A Minibinder Against a Bacterial YdhG-like Protein

The target was a bacterial YdhG-like domain-containing protein: MQSNAKNVTDYLEEVPAERKAALTQLHNLCCILLTSFEESMQYGGPCYSRDGEVEVGFASQKNFIGLYILRTDVMNAHRDLLKVKGVSVGKGCIRYSKPEKIDFKVVEMMLKATQESRGVIC

The starting design was a 65-residue minibinder: QNESSSEKSESEYILMAFMIFDSMGGNNKEALEEVKEFLKQQGASDEIIEEFIEMFMEELEEEDD

This is the structural model for those sequences.
């Protein structure tokens, strides 16, 4: 859901309790791995931009946790690893039905790849 | 120059569209219309809007019946 929170720390305090640990882990990984990015709440959820382009976002949505990876080469390289029960993968978006469906090893791989990517942005 | 500072990159439009589409539960025509209207309000060109709508329409075509 789109949020009026001013920063990600406040956002994480307002998400459903059952999602908070997973979303906090997503936030931690983004901060650690997306070192050249600027974090903001500009689009109603946590997002990460560099050189004027937003490339990563995530949010607690109505029916799922959304993770948005906009570098097309990153998504293409990891798409098969994401196609598991309870996870929907589209173009540039990953929708997790429950927080325990998030494979943080794959998320780490995607964020490392995003940091290094020069590929087409979705 | 009288250039608007509200001009956005394509990646900004797509993330905004994902956030709206998914906030409505995703994968439905009402969400698609809301995305279209939002992009117009944000100043996206018709060409950009058509590209994004085509992307979301592909998701709608994957219905389970």
């Amino acid at each position: 859901m789109q949020s009026n929170a001013k920063n990600v720390t406040d956002y994480l305090e307002e998400v459903p309790a059952e999602r908070k640990a997973a979303l906090t882990q997503l936030h931690n990984l983004c901060c650690i791995l997306l070192t050249s990015f600027e974090e903001s709440m500009q689009y109603g959820g946590p997002c990460y931009s560099r050189d004027g382009e937003v490339e990563v976002g995530f949010a607690s949505q109505k029916n799922f946790i959304g993770l948005y990876i906009l570098r097309t080469d990153v998504m293409n390289a990891h798409r098969d690893l994401l196609k598991v029960k309870g996870v929907s993968v589209g173009k540039g978006c990953i929708r997790y039905s429950k927080p325990e469906k998030i494979d943080f090893k794959v998320v780490e791989m995607m964020l490392k790849a995003t940091q290094e990517s020069r590929g087409v942005i979705c | 120059q009288n250039e608007s500072s509200s001009e956005k990159s394509e990646s900004e439009y797509i993330l905004m569209a994902f956030m709206i589409f998914d906030s409505m539960g995703g994968n439905n025509k009402e969400a698609l219309e809301e995305v279209k209207e939002f992009l117009k309000q944000q100043g996206a060109s018709d060409e950009i809007i058509e590209e994004f709508i085509e992307m979301f329409m592909e998701e709608l075509e994957e219905e389970d019946d």

The site lay across several target strands and their neighbouring loops. From the binder's first helix, Leu15, Met16, Phe18 and Met19 covered a largely nonpolar patch that included target Tyr43, Val54, Tyr68 and Leu70. At one edge, binder Ser9 and Ser11 hydrogen-bonded to target Glu53; at the other, binder Asp22 and Glu59 formed salt bridges with target Arg95.

All structures and binding effects came from computation, not measurement. Each variant was made from the parent sequence, meaning the best binder design up to that point.

The first mutation, Ile20Tyr, replaced a first-helix residue that only grazed target Gln2. With the parent sequence as the baseline, it raised predicted affinity and was carried forward. The tyrosine also just grazed Gln2, but binder Met19 gained contact with target Tyr43 as binder Glu12 lost it, among other shifts, so the benefit may have been indirect.

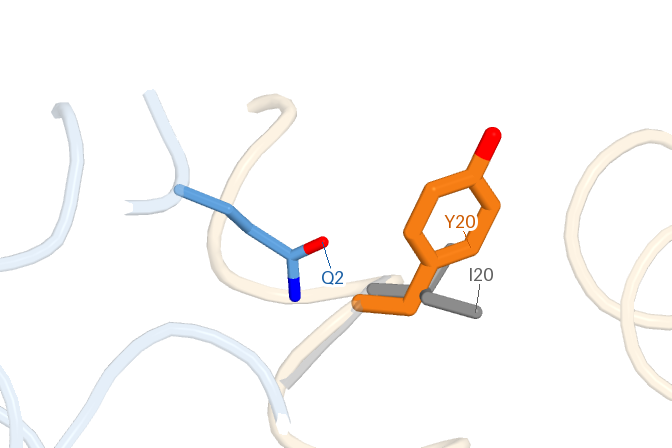
Ile20Tyr is shown beside target Gln2, with the old side chain gray, the new one orange and the target residue blue. In every panel, a dashed line is a polar contact in that particular model; a bond that most other predictions lack is treated as absent in the text.

The next variant combined Ser9Thr, Leu15Met and Glu59Asp. The loop serine had bonded to target Glu53, the leucine had rested on target Tyr43, Val54 and Tyr68, and the third-helix glutamate had met target Gly90 and Arg95. In predicted standing, the set matched the parent sequence and was not kept. Those contacts all survived, and the methionine added target Val56, Gly57 and Leu70 without net benefit.

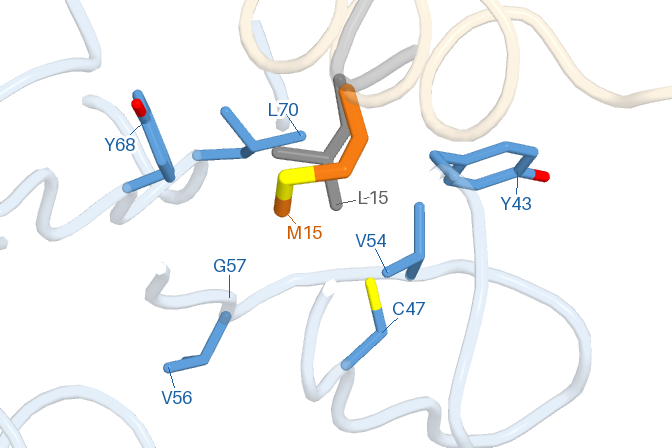
Leu15Met is shown among target Tyr43, Val54, Val56, Gly57, Tyr68 and Leu70.

Glu59Asp was then tried alone, shortening the side chain that lay against target Gly90 and paired with Arg95. When it came to predicted binding, things stayed where they were. The aspartate lost the salt bridge, although a new one between binder Glu58 and target Lys91 may have compensated.

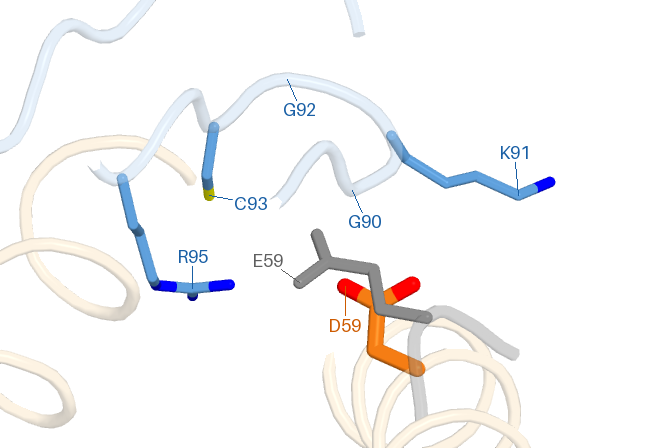
Glu59Asp is shown with target Gly90, Lys91 and Arg95.

Gly25Arg altered the loop after the first helix, where the glycine backbone had hydrogen-bonded to target Asn63. The outcome was a large loss of predicted binding. The arginine leaned on target Phe64 and brought its positive charge near target Arg95, while the backbone bonds to target Asn63 and Gln61 disappeared. Charge repulsion and the loss of glycine's backbone freedom probably both contributed.

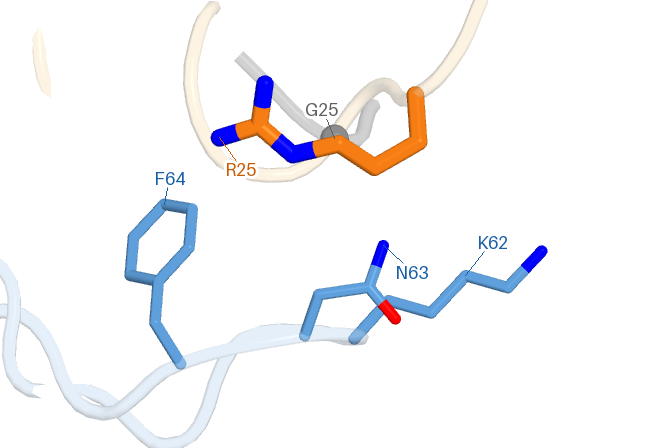
Gly25Arg is shown with target Lys62, Asn63 and Phe64.

Leu15Met by itself replaced the leucine lying on target Tyr43, Val54 and Tyr68. Compared with the parent sequence, it was computed to be equivalent and was not adopted. The longer, flexible methionine again reached target Val56, Gly57 and Leu70, but leucine apparently served this surface just as well.

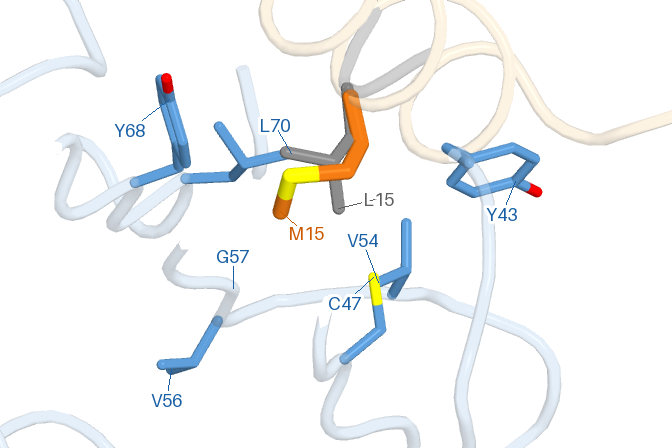
Leu15Met is shown with target Tyr43, Cys47, Val54, Val56, Gly57, Tyr68 and Leu70.

Another variant joined Lys8Tyr, Leu15Met and Phe56Leu. The original leucine sat on the nonpolar patch, whereas neither the loop lysine nor the third-helix phenylalanine had a steady target contact. With these mutations installed, the design was predicted to be a superior binder and became the parent sequence. Binder Met15 spread across the patch as before, Tyr8 brushed target Tyr43, and binder Leu56 brushed target Arg95. Since Leu15Met alone had been neutral, the gain seemed to need at least one of the other mutations, though their faint contacts did not explain it.

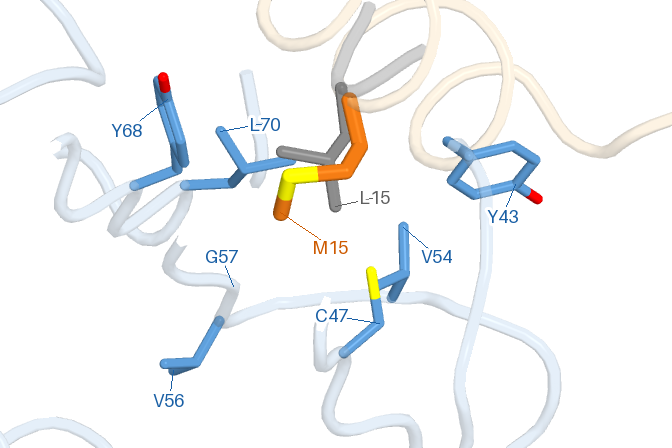
Leu15Met is shown against target Tyr43, Val54, Val56, Gly57, Tyr68 and Leu70.

Glu59Asp returned in this new background, where the glutamate still met target Gly90 and Arg95. It kept predicted affinity at the parent's baseline. The aspartate traded the salt bridge for a hydrogen bond to the backbone of target Lys91, suggesting that this ion pair was replaceable.

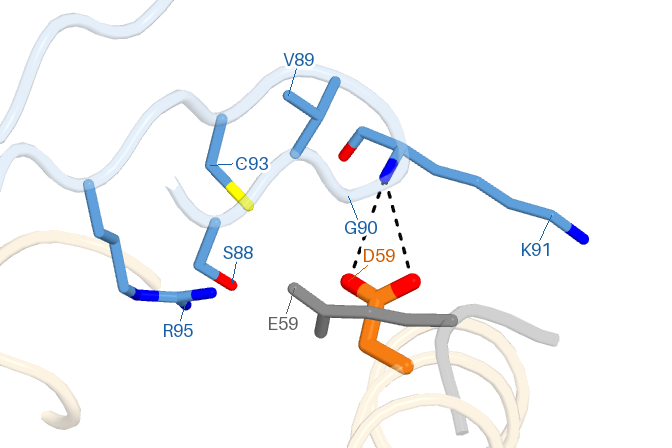
Glu59Asp is shown with target Ser88, Gly90, Lys91 and Arg95.

Glu63Met removed a third-helix carboxylate that had hydrogen-bonded to target Ser88. The variant stood level with the parent sequence in the predictions. Methionine found no steady partner, and the bridge from binder Glu58 to target Lys91 also lapsed. Such peripheral polar contacts may have been worth little because water competes for them.

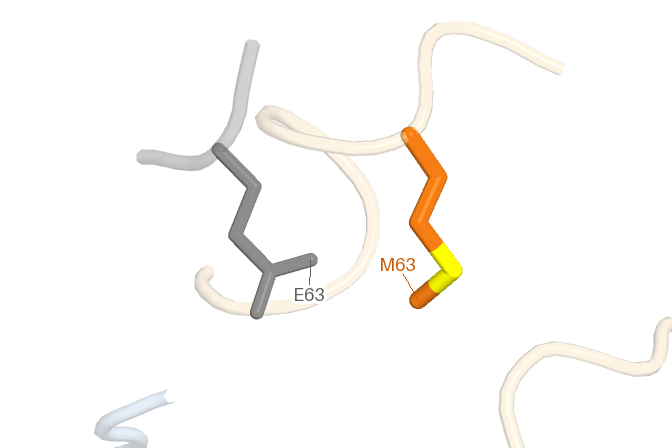
Glu63Met is shown with the old binder laid onto the new pose and no target residue near enough to draw.

Met55Gly deleted a third-helix side chain that had rested against target Lys91 and Cys122. As for predicted binding, it stayed about the same. Glycine made no lasting contact, which implied that the methionine's packing contributed little.

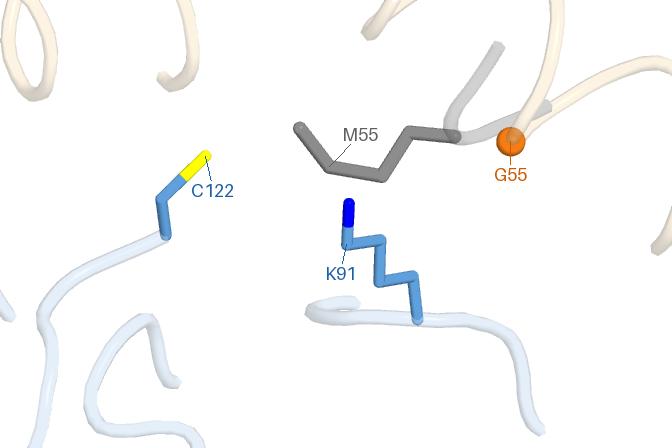
Met55Gly is shown with target Lys91 and Cys122.

Tyr8Leu exchanged the loop tyrosine that brushed target Tyr43. The result was no real change in computed binding. Leucine touched the same residue just as lightly, so the earlier gain did not appear to require an aromatic ring here.

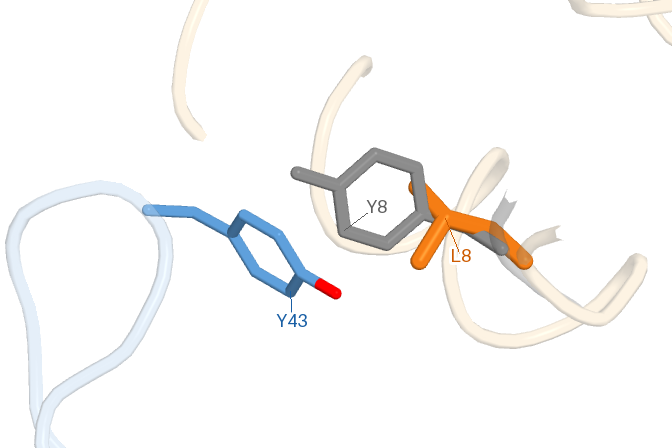
Tyr8Leu is shown beside target Tyr43.

Met55Ile put a branched side chain in place of the methionine against target Lys91 and Cys122. Set beside the parent sequence, it was modelled as equivalent. Isoleucine kept only the Lys91 contact and, like glycine, pointed to a tolerant position.

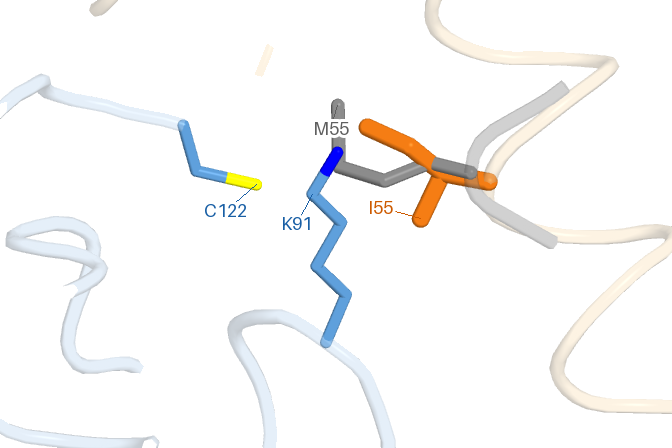
Met55Ile is shown with target Lys91 and Cys122.

Asp22Asn neutralised a first-helix aspartate that nestled against target Gln61 and Phe64, hydrogen-bonded to Tyr68 and paired with Arg95. With the amide in place, the design was predicted to be an inferior binder. Asparagine hydrogen-bonded to target Tyr68 and Arg95 but could not form the salt bridge, and bonds to target Asn63 and Ser88 were lost elsewhere. Because the two side chains are nearly the same size, the missing charge was the likely cause.

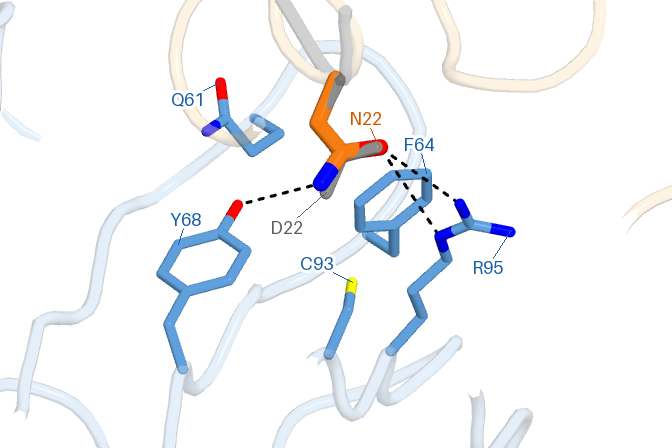
Asp22Asn is shown among target Gln61, Phe64, Tyr68 and Arg95.

Ser9Ala, Glu12Arg and Asp22Gln came together. The serine had bonded to target Gly52 and Glu53, the first-helix glutamate had touched target Val54, and the aspartate had held target Tyr68 and Arg95. Relative to the parent sequence, the mutations sharply lowered predicted affinity. The binder could not be placed reliably, so no new contacts could be read. Removing polar anchors at both ends of the helix was a plausible cause, but no single mutation could be blamed.

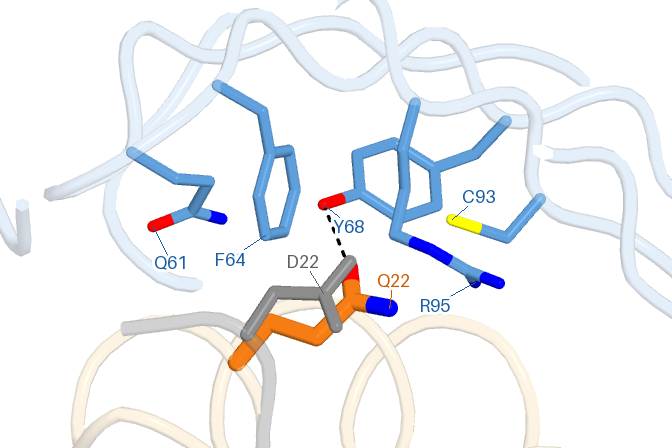
Asp22Gln is shown with target Gln61, Phe64, Tyr68 and Arg95.

Phe18Tyr added a hydroxyl to the first-helix ring seated against target Tyr68, Leu70, Gly92 and Cys93. The variant outperformed the parent sequence in predicted binding and took its place. Tyrosine preserved that packing and hydrogen-bonded to the backbone of target Gly92. The gain probably arose because the ring already held the hydroxyl within reach of a partner.

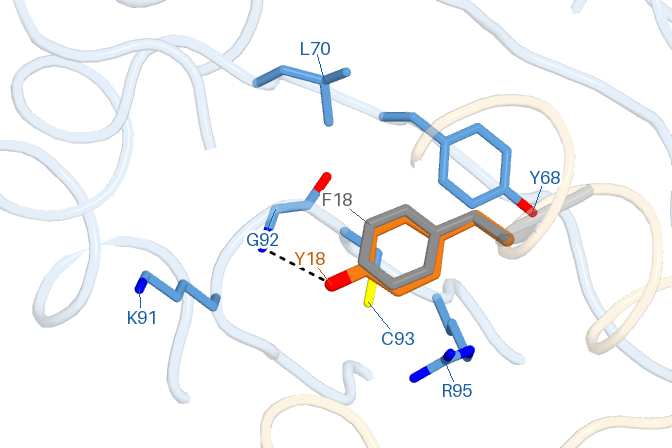
Phe18Tyr is shown among target Tyr68, Leu70, Gly92 and Cys93.

Glu10Arg reversed the charge of a first-helix residue with no stable target contact. Here predicted binding remained where it had been. The arginine bonded to the backbone of target Cys122, but a bond between a flexible side chain and a chain terminus may have offered little.

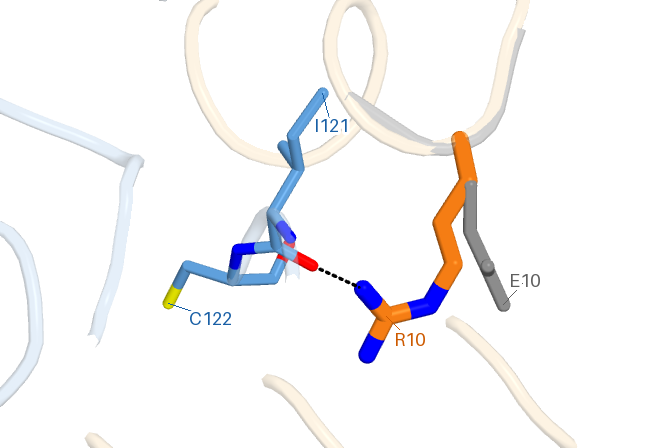
Glu10Arg is shown with target Ile121 and Cys122.

Glu12Tyr, Met19Gln and Glu59Thr were introduced together. Binder Glu12 had touched target Val54; the methionine had covered target Tyr43, Gly45, Gly57, Ala59 and Tyr68; and binder Glu59 had engaged target Gly90, Lys91 and Arg95. The outcome was a large loss of modelled binding. The tyrosine lay against target Gln42 and Val54, the glutamine gave up the patch for a hydrogen bond to target Gln61, and the threonine lacked the salt bridge. Lost nonpolar packing at binder position 19 was a reasonable suspect, although no variant isolated it.

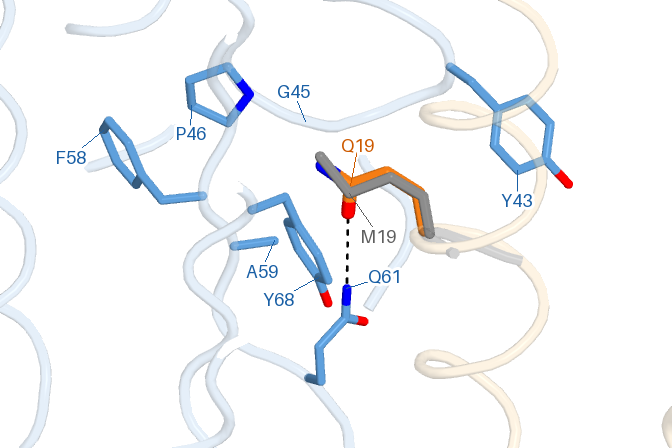
Met19Gln is shown with target Tyr43, Gly45, Ala59, Gln61 and Tyr68.

Glu63Met was repeated on the current parent sequence, again replacing the partner of target Ser88. The computed comparison came out even. Methionine only skimmed target Ser88 and Arg95, further evidence that the hydrogen bond was dispensable.

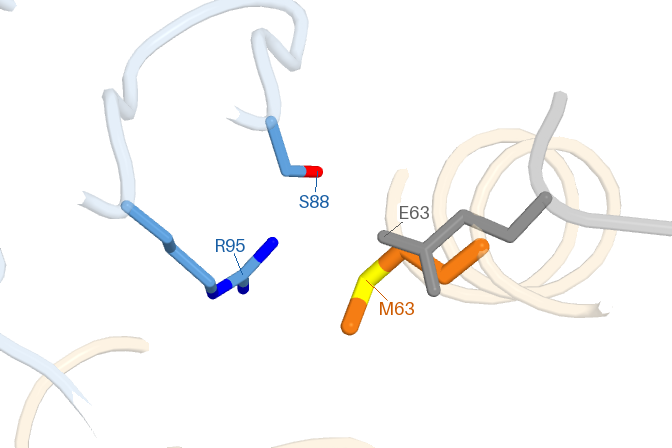
Glu63Met is shown with target Ser88 and Arg95.

Ser4Lys changed a residue in the binder's opening loop that had no persistent target contact. Carrying it, the design was predicted to be an equivalent binder, and the parent sequence was retained. Lysine likewise found no partner, presumably because it lay outside the interface.

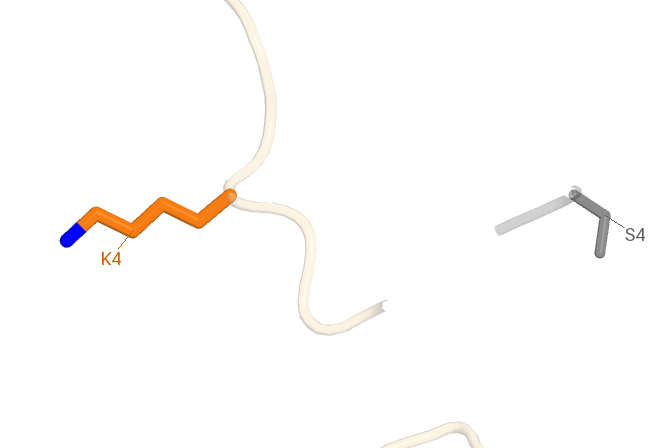
Ser4Lys is shown with the old binder laid onto the new pose and no target residue near enough to draw.

The best design overall was the Phe18Tyr variant, which also carried Lys8Tyr, Leu15Met, Ile20Tyr and Phe56Leu. It was predicted to bind far better than the starting design, with a confidently modelled interface.

Its sequence was: QNESSSEYSESEYIMMAYMYFDSMGGNNKEALEEVKEFLKQQGASDEIIEEFIEMLMEELEEEDD

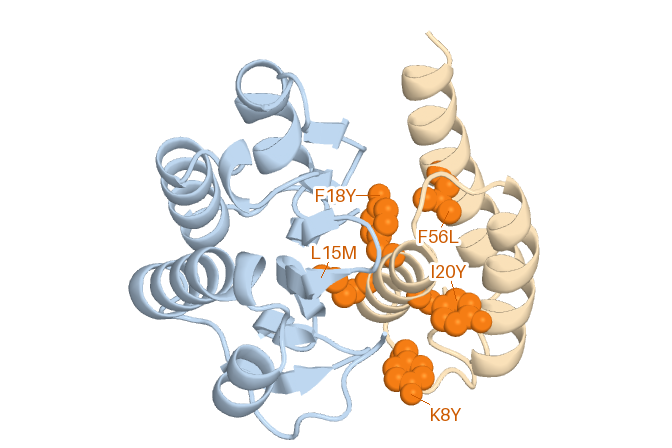
The whole final complex is shown with the target pale blue, the binder pale orange and the side chains that differ from the start as orange spheres.

For this target, the predictions favored a helix with a nonpolar centre and polar anchors at its ends. At the centre, binder position 15 accepted leucine or methionine, Met16 and Met19 covered the surface around target Tyr43, and tyrosine at binder position 18 combined ring packing with a bond to target Gly92. Binder Ser9 and Ser11 offered hydroxyls to target Glu53 at one end. At the other, the predictions preferred a negatively charged aspartate at binder position 22, facing target Arg95, and glycine at binder position 25. Binder Tyr20, and the combination that included Tyr8 and Leu56, helped for less clear reasons, while binder positions 4, 10, 55 and 63 tolerated the mutations tried and position 59 accepted either acid. The predictions argued against arginine at binder position 25, a neutral amide at 22 and, less certainly, a polar side chain at 19.